# Nanobody substitutions against a probable 2-phosphosulfolactate phosphatase from Bacteroidota

Target sequence: MSGKEQKLELAFTPLLFRHDALSAPYVVVLIDILRATTSICTAFAHGVEAMIPVASLEEARHYKEWGYIIAAEREGIKPDFADLGNSAFHFMKPKLRGKTIVYSTTNGTQAFSVVGYTIDVVIGAFVNLSTLTKWLIEDGRNIYLLCAGWKGNFNLEDTVFAGALAASLMQSSQIIIQSDAVMASIDLWNLAKNNLAEYLLKTEHSQRLKRLGLDDVIPYSLTFDTCPVVPVARNGMIRLATQTNHEHFYD

Starting nanobody, numbered sequentially along the chain: QVQLQESGGGLVQAGGSLRLSCAASGTIFFFSIMGWYRQAPGKQREWVAGIDVGGGTKYADFVKGRFTISRDNAKNTVFLQMNSLKPEDTAVYYCNREISAEGEEDDPWGKGTQVTVSS

Here is the predicted structure of the unmutated complex.
Amino acid sequence: MSGKEQKLELAFTPLLFRHDALSAPYVVVLIDILRATTSICTAFAHGVEAMIPVASLEEARHYKEWGYIIAAEREGIKPDFADLGNSAFHFMKPKLRGKTIVYSTTNGTQAFSVVGYTIDVVIGAFVNLSTLTKWLIEDGRNIYLLCAGWKGNFNLEDTVFAGALAASLMQSSQIIIQSDAVMASIDLWNLAKNNLAEYLLKTEHSQRLKRLGLDDVIPYSLTFDTCPVVPVARNGMIRLATQTNHEHFYD
Amino acid sequence: QVQLQESGGGLVQAGGSLRLSCAASGTIFFFSIMGWYRQAPGKQREWVAGIDVGGGTKYADFVKGRFTISRDNAKNTVFLQMNSLKPEDTAVYYCNREISAEGEEDDPWGKGTQVTVSS
């Protein structure tokens, strides 16, 4: 629609997120490329019904006592009680179709804590880039990109994806970019895009995954559009975005 | 710091009803299994009921269908509807998130809300 405007903002880490940086209504795009948001997108592309992100392993263990399937990791490693780790490949199993998975990762809950519970959080990764871009334009709210980072620090893979998403969004005349952070992320994306794997394999987090023997998922995480889904965290659960009121899990 | 605010208690005759509310401030309770607990004078705190984020519920045996736990996730609030109250239900009622006993994490408790059931 001509004349419709959507402002775009970016926080390089949750510590830089500010509720007053954009006027309501806005949607937050959570970005945690290695590995949380790539894994979430993959799970929903393969038919997982819902995910429940929990802050602590104590909560995850208690959810297992309630009969839920648990996917968990701490610093890359699956705890013994969990059914699944945090590799996107683990979420491709057909037996997970229609299931609700409780999900706990090192960084996963900090972003939700910063955003709060009244704002929709959508899940972004290279694997859903085009689908997410289209959904955000049709949705029409202001857009706040939130990079999860690593241990409170800027990380390159999240910011490069944020730049990719911003560049894709700005093909629409609806998108207004006046943020230095957004412009910086686009510059990083332009620097990286023609050699993406080479550029990102040297990052601190890529090297950590390599040392842990968990780097097999990195090439997959850098593929585009293998997951044509938009997971949305709302009311304590992550589910696929719909255009109906079916997401009324409100009590 | 995270706060839990229980309310809705009071004095009621046996057979009466009360509805307790728990407003959670802070963000960690949004995805949690939430529970109601109670503590009578000189007794240990005991679990009453629990509810997961999707609305699944569990109850202690002594509830026997008299209490109903519910939650409003949009408001980060948990409720306990108490019907057919008995004098032995007299206690201070608390809410908190439920975690595995194997963890070392201890959440703070709220002040609770007093329920007194007269015979």
């Amino acid at each position: 629609m001509s004349g419709k405007e959507q402002k775009l903002e970016l926080a390089f880490t949750p510590l830089l997120f500010r509720h007053d940086a954009l006027s309501a209504p806005y949607v937050v795009v959570l970005i945690d490329i290695l590995r949380a948001t790539t894994s979430i997108c993959t799970a929903f592309a393969h038919g997982v019904e819902a995910m429940i992100p929990v802050a602590s392993l104590e909560e995850a263990r208690h959810y297992k006592e309630w009969g839920y399937i648990i996917a968990a990791e701490r610093e890359g490693i699956k705890p013994d009680f969990a059914d699944l780790g945090n590799s996107a490949f683990h979420f491709m199993k057909p037996k997970l179709r229609g299931k609700t998975i409780v999900y706990s990762t090192t960084n996963g809950t900090q972003a939700f804590s910063v955003v709060g519970y009244t704002i929709d959080v959508v899940i972004g990764a290279f694997v859903n880039l085009s689908t997410l871009t289209k959904w955000l334009i049709e949705d029409g709210r202001n857009i706040y990109l939130l990079c999860a980072g690593w241990k409170g620090n800027f990380n390159l893979e999240d910011t490069v994806f944020a730049g990719a998403l911003a560049a894709s969004l700005m093909q629409s005349s609806q998108i207004i970019i006046q943020s230095d952070a957004v412009m910086a992320s686009i510059d990083l994306w332009n620097l990286a895009k023609n050699n993406l794997a080479e550029y990102l394999l040297k990052t601190e987090h890529s090297q950590r995954l390599k040392r842990l023997g968990l780097d097999d998922v990195i090439p997959y995480s850098l593929t585009f559009d293998t997951c044509p889904v938009v997971p949305v965290a709302r009311n304590g659960m992550i589910r696929l975005a719909t255009q109906t009121n079916h997401e009324h899990f409100y009590d | 710091q995270v706060q839990l605010q229980e309310s809705g208690g009071g004095l009621v005759q046996a057979g009466g009803s009360l509805r307790l509310s728990c407003a959670a401030s802070g963000t960690i309770f949004f995805f949690s299994i939430m529970g109601w607990y109670r503590q009578a004078p000189g007794k240990q705190r005991e679990w009453v009921a629990g509810i997961d984020v999707g609305g699944g519920t569990k109850y202690a045996d002594f509830v026997k269908g008299r209490f109903t736990i519910s939650r409003d996730n949009a408001k980060n609030t948990v409720f306990l509807q108490m019907n057919s109250l008995k004098p032995e239900d007299t206690a201070v009622y608390y809410c908190n998130r439920e975690i595995s006993a194997e963890g070392e994490e201890d959440d703070p408790w709220g002040k609770g809300t007093q329920v007194t059931v007269s015979s």

All structures and binding outcomes here come from computational prediction, and none has been measured.

## Lys58Trp

The first candidate replaces Lys58, a residue in the binder's CDR2 that lies against the target's Trp66, with tryptophan. Computed binding goes down sharply, and the starting design remains the current lead.

The variant has no reliable predicted placement on the target, so its contacts can't be read. A flexible lysine can drape along an aromatic ring, whereas a rigid indole may need more room than this spot offers.

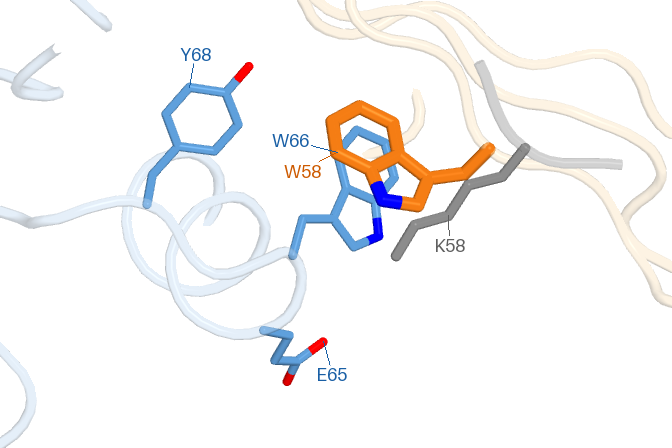
Lys58Trp beside the target's Glu65, Trp66 and Tyr68, with the old side chain in gray, the new one in orange and target residues in blue. In every panel, a dashed line is a polar contact in that particular model; the text counts only contacts that most of the models share.

## Phe29Tyr and Asp52Pro

The binder's Phe29, in CDR1, makes no consistent contact with the target. Asp52, in CDR2, rests on the target's Trp66 and Tyr68 and hydrogen-bonds to the latter. With both substituted, the candidate ranks higher and becomes the current lead.

Tyr29 also stays off the target, while Pro52 keeps both aromatic contacts without the hydrogen bond. The backbones of binder Val53 and Ser100 gain hydrogen bonds to target Tyr63 and His62, respectively, and CDR3 lets go of target Glu58 and Arg61. Proline plausibly suits the aromatic surface and stiffens the loop, but its effect can't be separated from that of Tyr29.

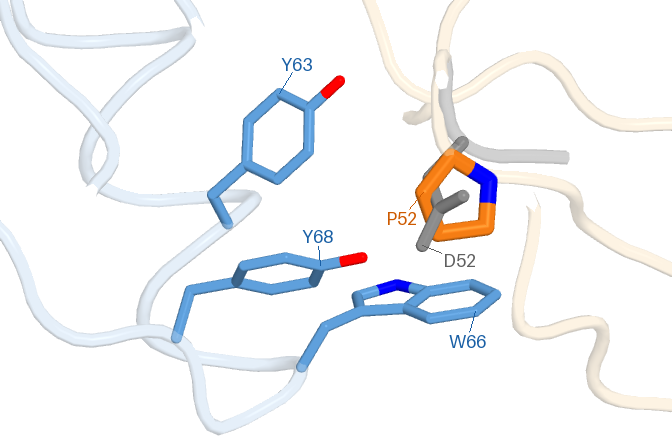
Asp52Pro with the target's Tyr63, Trp66 and Tyr68.

## Val53Thr and Gly54Phe

In CDR2, Val53 nestles against the target's Ile52 and Gly236, and its backbone bonds to target Tyr63. Neighboring Gly54 only grazes target Met237 and Tyr250. Substituting the pair is computed to be strongly unfavorable, and neither change is kept.

No trustworthy pose emerges. Threonine brings a hydroxyl to a nonpolar contact, and phenylalanine adds a large ring where there was no side chain, so either could be responsible.

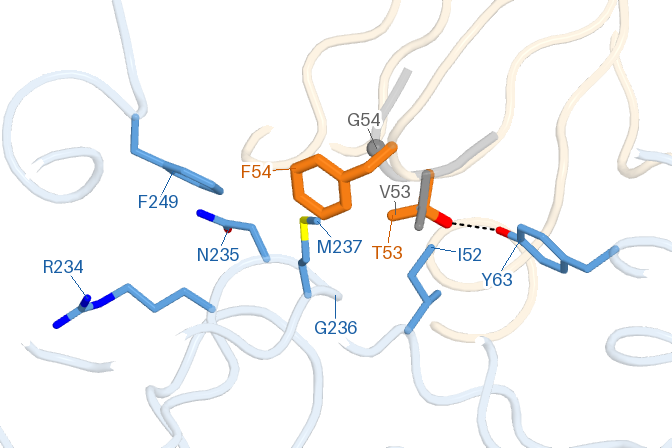
Val53Thr and Gly54Phe near target residues including Ile52, Tyr63, Gly236 and Met237.

## Pro52Val and Glu98Asn

The binder's Pro52 sits on the target's Trp66 and Tyr68. Glu98, in CDR3, packs against and hydrogen-bonds to that same tryptophan, while its backbone bonds to target His62. This candidate ranks far lower, so the current lead stands.

Val52 still meets both rings and also reaches target Tyr63, but binder Val53 loses its backbone bond to that tyrosine. The shorter Asn98 hardly reaches His62 or Trp66, and binder Thr27 picks up target Tyr117. A less constrained CDR2 or poorer packing at position 98 could each account for the drop.

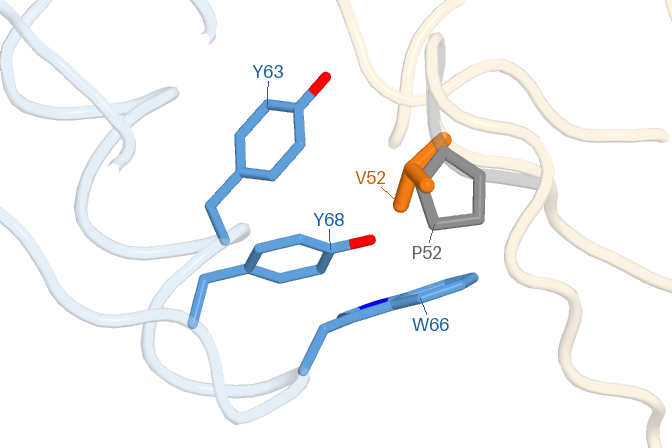
Pro52Val with the target's Tyr63, Trp66 and Tyr68.

## Gly56Thr

Gly56 in the binder's CDR2 just brushes the target's Trp66. With threonine there, computed binding goes down a long way, and the glycine stays.

Thr56 makes only glancing contact with target Trp66 and Tyr68, and binder Ser100 loses its backbone bond to target His62. These small shifts hardly explain the loss. Perhaps the loop needs a backbone shape that glycine adopts more easily than other residues.

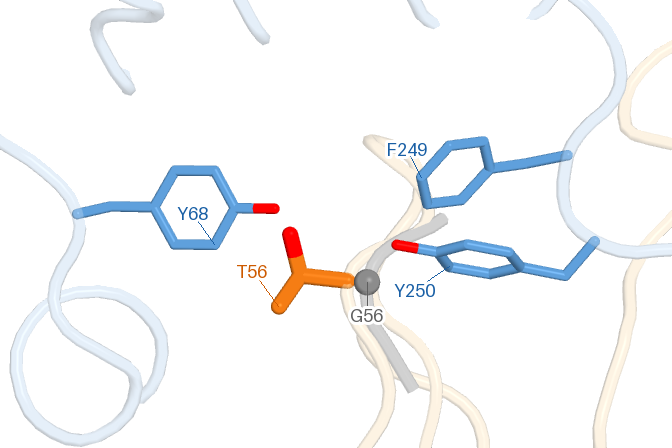
Gly56Thr near the target's Tyr68, Phe249 and Tyr250.

## Ser100Met

Ser100, in CDR3, touches the target's His62, bonds to it through the backbone and also hydrogen-bonds to target Glu65. Methionine leaves computed binding essentially unchanged and is not carried forward.

Met100 still packs against His62 but makes neither hydrogen bond. Those bonds seem dispensable, or else the larger nonpolar side chain makes up for them.

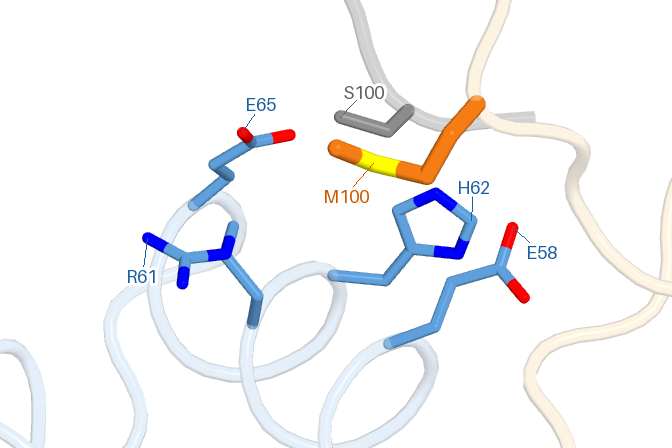
Ser100Met with the target's Glu58, Arg61, His62 and Glu65.

## Ser32Asp and Gly56Leu

Ser32 in CDR1 hydrogen-bonds to the target's Glu59, and Gly56 in CDR2 lightly touches target Trp66. Together, the substitutions are computed to be highly unfavorable, and both are dropped.

Asp32 puts a negative charge beside Glu59, while Leu56 settles on target Tyr68. Binder Val53 and Lys58 gain contacts, but Phe31 leaves target Phe112, and the bonds from Val53 to target Tyr63 and from Asn73 to target Asn235 disappear. Charge repulsion is a reasonable suspect. However, replacing Gly56 alone with threonine is already costly, so Asp32 can't be singled out.

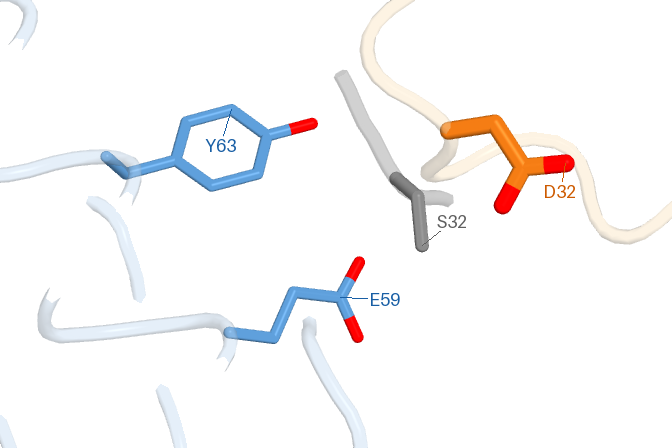
Ser32Asp beside the target's Glu59 and Tyr63.

## Gly50Glu

Gly50, at the start of the binder's CDR2, has only marginal contact with the target's Trp66. The glutamate candidate ranks lower, leaving the current lead in place.

Glu50 hydrogen-bonds to target His62 and Trp66 and packs against the tryptophan. Meanwhile, binder Pro52 comes off target Tyr68, Asn73 loses its bond to target Asn235, and Ser100 loses its backbone bond to His62. Making room for a long, charged side chain apparently costs more than its own contacts return.

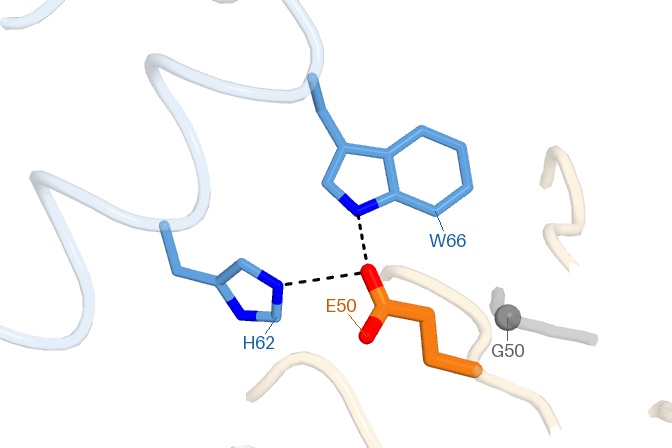
Gly50Glu with the target's His62 and Trp66.

## Ile51Leu

Ile51 in CDR2 leans on Tyr250, near the target's C-terminus. When it becomes leucine, computed binding goes down steeply, so isoleucine is retained.

Leu51 gives up Tyr250 and merely skims target Trp66. Binder Phe31 gains contacts with target Val54 and Tyr117, while binder Asn76 loses Tyr117. The two side chains are isomers, which suggests that shape matters here: isoleucine's branch near the backbone may help position CDR2.

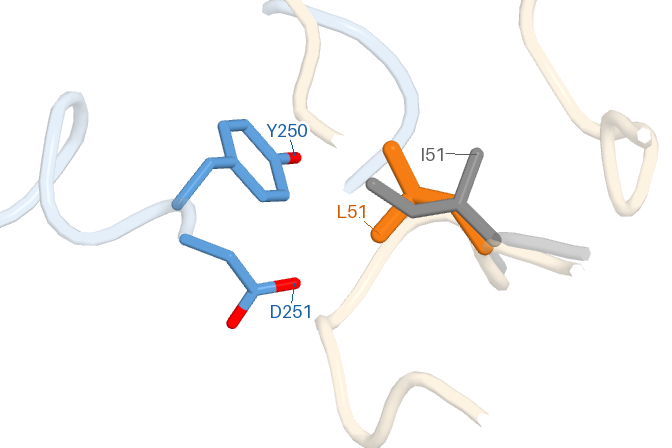
Ile51Leu near the target's Tyr250 and Asp251.

## Ile99Leu

Ile99, in CDR3, makes only faint contact with the target's His62. Leucine is computed to be about neutral, and the current lead keeps its isoleucine.

Leu99 grazes target Glu58 and His62, and binder Glu104 now lies against the like-charged Glu58. With so little contact at position 99, side-chain shape probably matters little.

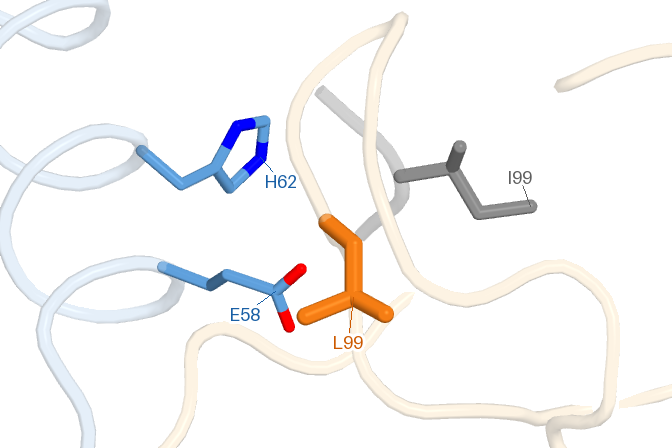
Ile99Leu with the target's Glu58 and His62.

## Lys58Trp with Tyr29 and Pro52 present

This candidate puts the earlier substitution into the current lead, where binder Lys58 still rests on the target's Trp66. It ranks much lower, and lysine stays.

Again, no dependable pose is predicted. The same outcome in two backgrounds suggests that the difficulty lies with tryptophan at this position, perhaps because of its bulk.

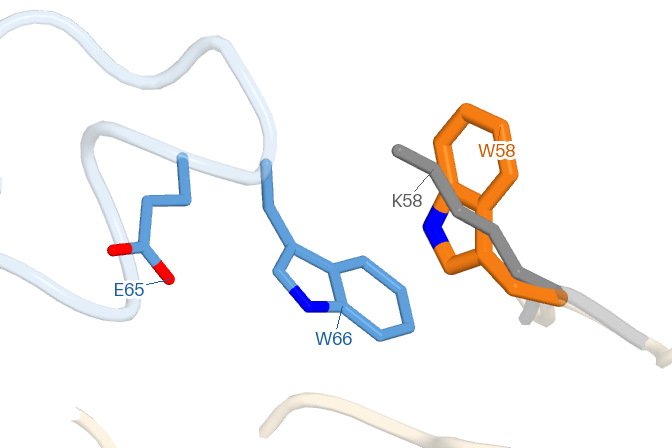
Lys58Trp laid onto the earlier design's pose, beside the target's Glu65 and Trp66.

## Thr27Leu and Ala101Thr

Thr27 in CDR1 contacts the target's Gly116, and Ala101 in CDR3 is just within reach of target Glu65. Computed binding holds about level with both replaced, and neither substitution is adopted.

Leu27 spreads across target Phe112, Ser113 and Tyr117, Thr101 has no lasting contact, and the backbone of binder Glu104 bonds to target Glu58. The extra packing may add little, or the other substitution may offset it.

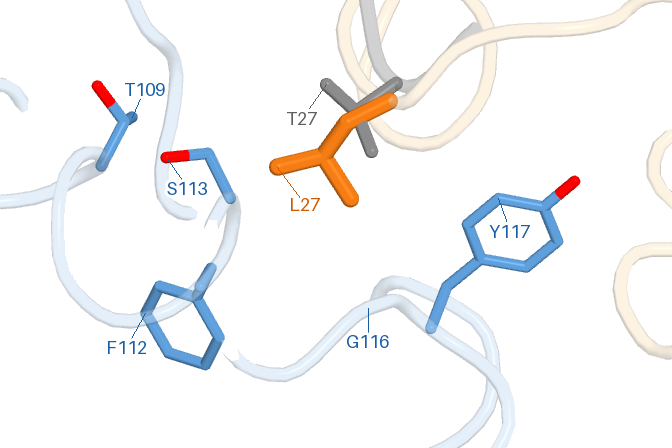
Thr27Leu with the target's Thr109, Phe112, Ser113, Gly116 and Tyr117.

## Ser100Asp

Here the binder's Ser100, which packs on the target's His62 and hydrogen-bonds to His62 and Glu65, becomes aspartate. Computed binding goes up, making this candidate the current lead.

Asp100 loses the serine's contacts and sits near target Glu58, another negative charge, so the contacts don't explain the gain. An effect on the shape of CDR3 is possible. As with methionine, the serine's hydrogen bonds appear to be expendable.

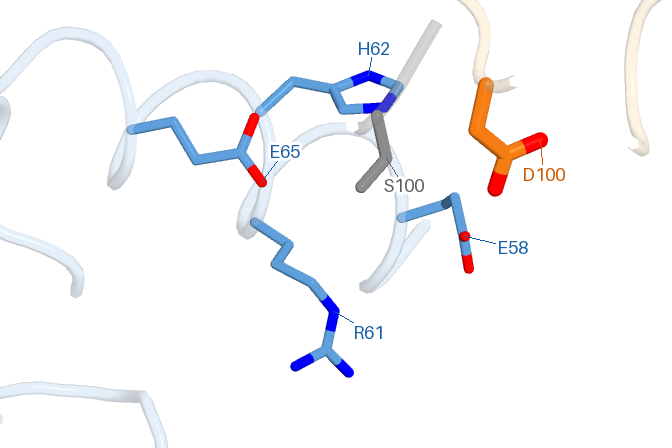
Ser100Asp with the target's Glu58, Arg61, His62 and Glu65.

## Glu98Met

The binder's Glu98 packs against and hydrogen-bonds to the target's His62 and Trp66, and it now lies close to target Glu65. Methionine is computed to be favorable, and the candidate takes over as the current lead.

Met98 packs on His62, and Trp47 in the binder's framework gains contact with Trp66. Methionine likely helps by removing a repulsive charge while staying long enough to pack. Asparagine, tried alongside Pro52Val, also removes the charge but scarcely reaches the target.

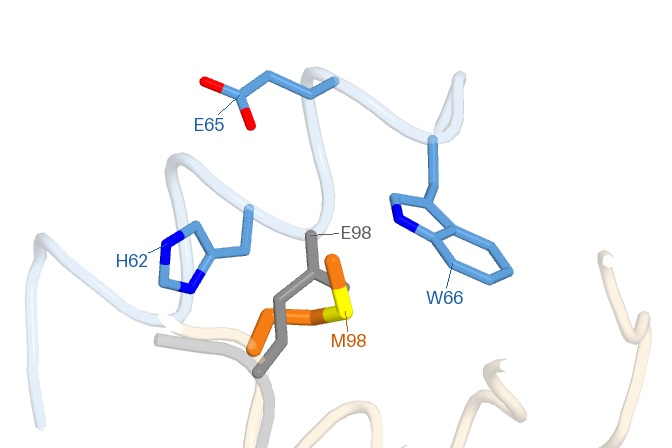
Glu98Met with the target's His62, Glu65 and Trp66.

## The resulting design

The best design carries Phe29Tyr, Asp52Pro, Glu98Met and Ser100Asp. It ranks far higher than the starting nanobody, and its interface is predicted with confidence.

Its sequence: QVQLQESGGGLVQAGGSLRLSCAASGTIYFFSIMGWYRQAPGKQREWVAGIPVGGGTKYADFVKGRFTISRDNAKNTVFLQMNSLKPEDTAVYYCNRMIDAEGEEDDPWGKGTQVTVSS

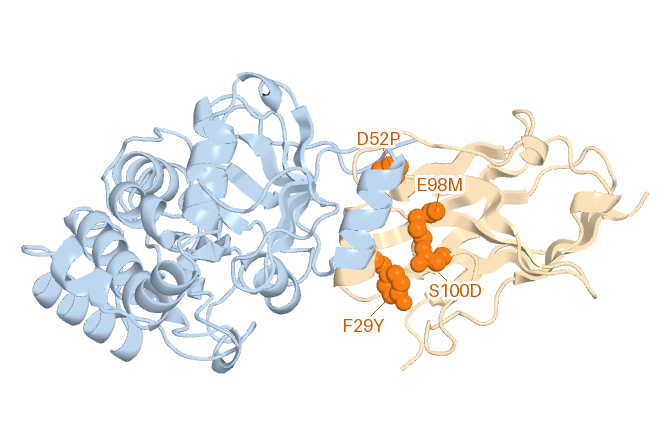
The whole final complex, with the target in pale blue, the binder in pale orange and side chains that differ from the start as orange spheres.

## What this target wants from a binder

The predictions favor nonpolar packing on the target's His62, Tyr63, Trp66 and Tyr68, supplied by binder Ile33, Trp47, Pro52, Met98 and the slender chain of Lys58. Binder Phe30, Phe31 and Val53 cover a neighboring patch that includes target Ile52, Pro53, Phe112, Tyr117 and Gly236. Ile51 and framework residues, including 70 to 74, meet the target's C-terminal tail. Several of these contacts are never tested by substitution.

The target's acidic Glu58 and Glu59 form salt bridges with binder Arg97, and Glu59 also hydrogen-bonds to the small, neutral Ser32. The predictions prefer methionine to glutamate at binder position 98 and argue tentatively against aspartate at 32. Asp100 is favored despite nearby Glu58, however, and it hydrogen-bonds to target His62 in the final model, so charge needs judging position by position.

CDR2 appears to be the least forgiving region. The predictions favor keeping Ile51 and the glycines at 50 and 56, and avoiding tryptophan at 58 and the Thr53 and Phe54 combination. Positions 27, 99, 100 and 101 look more tolerant.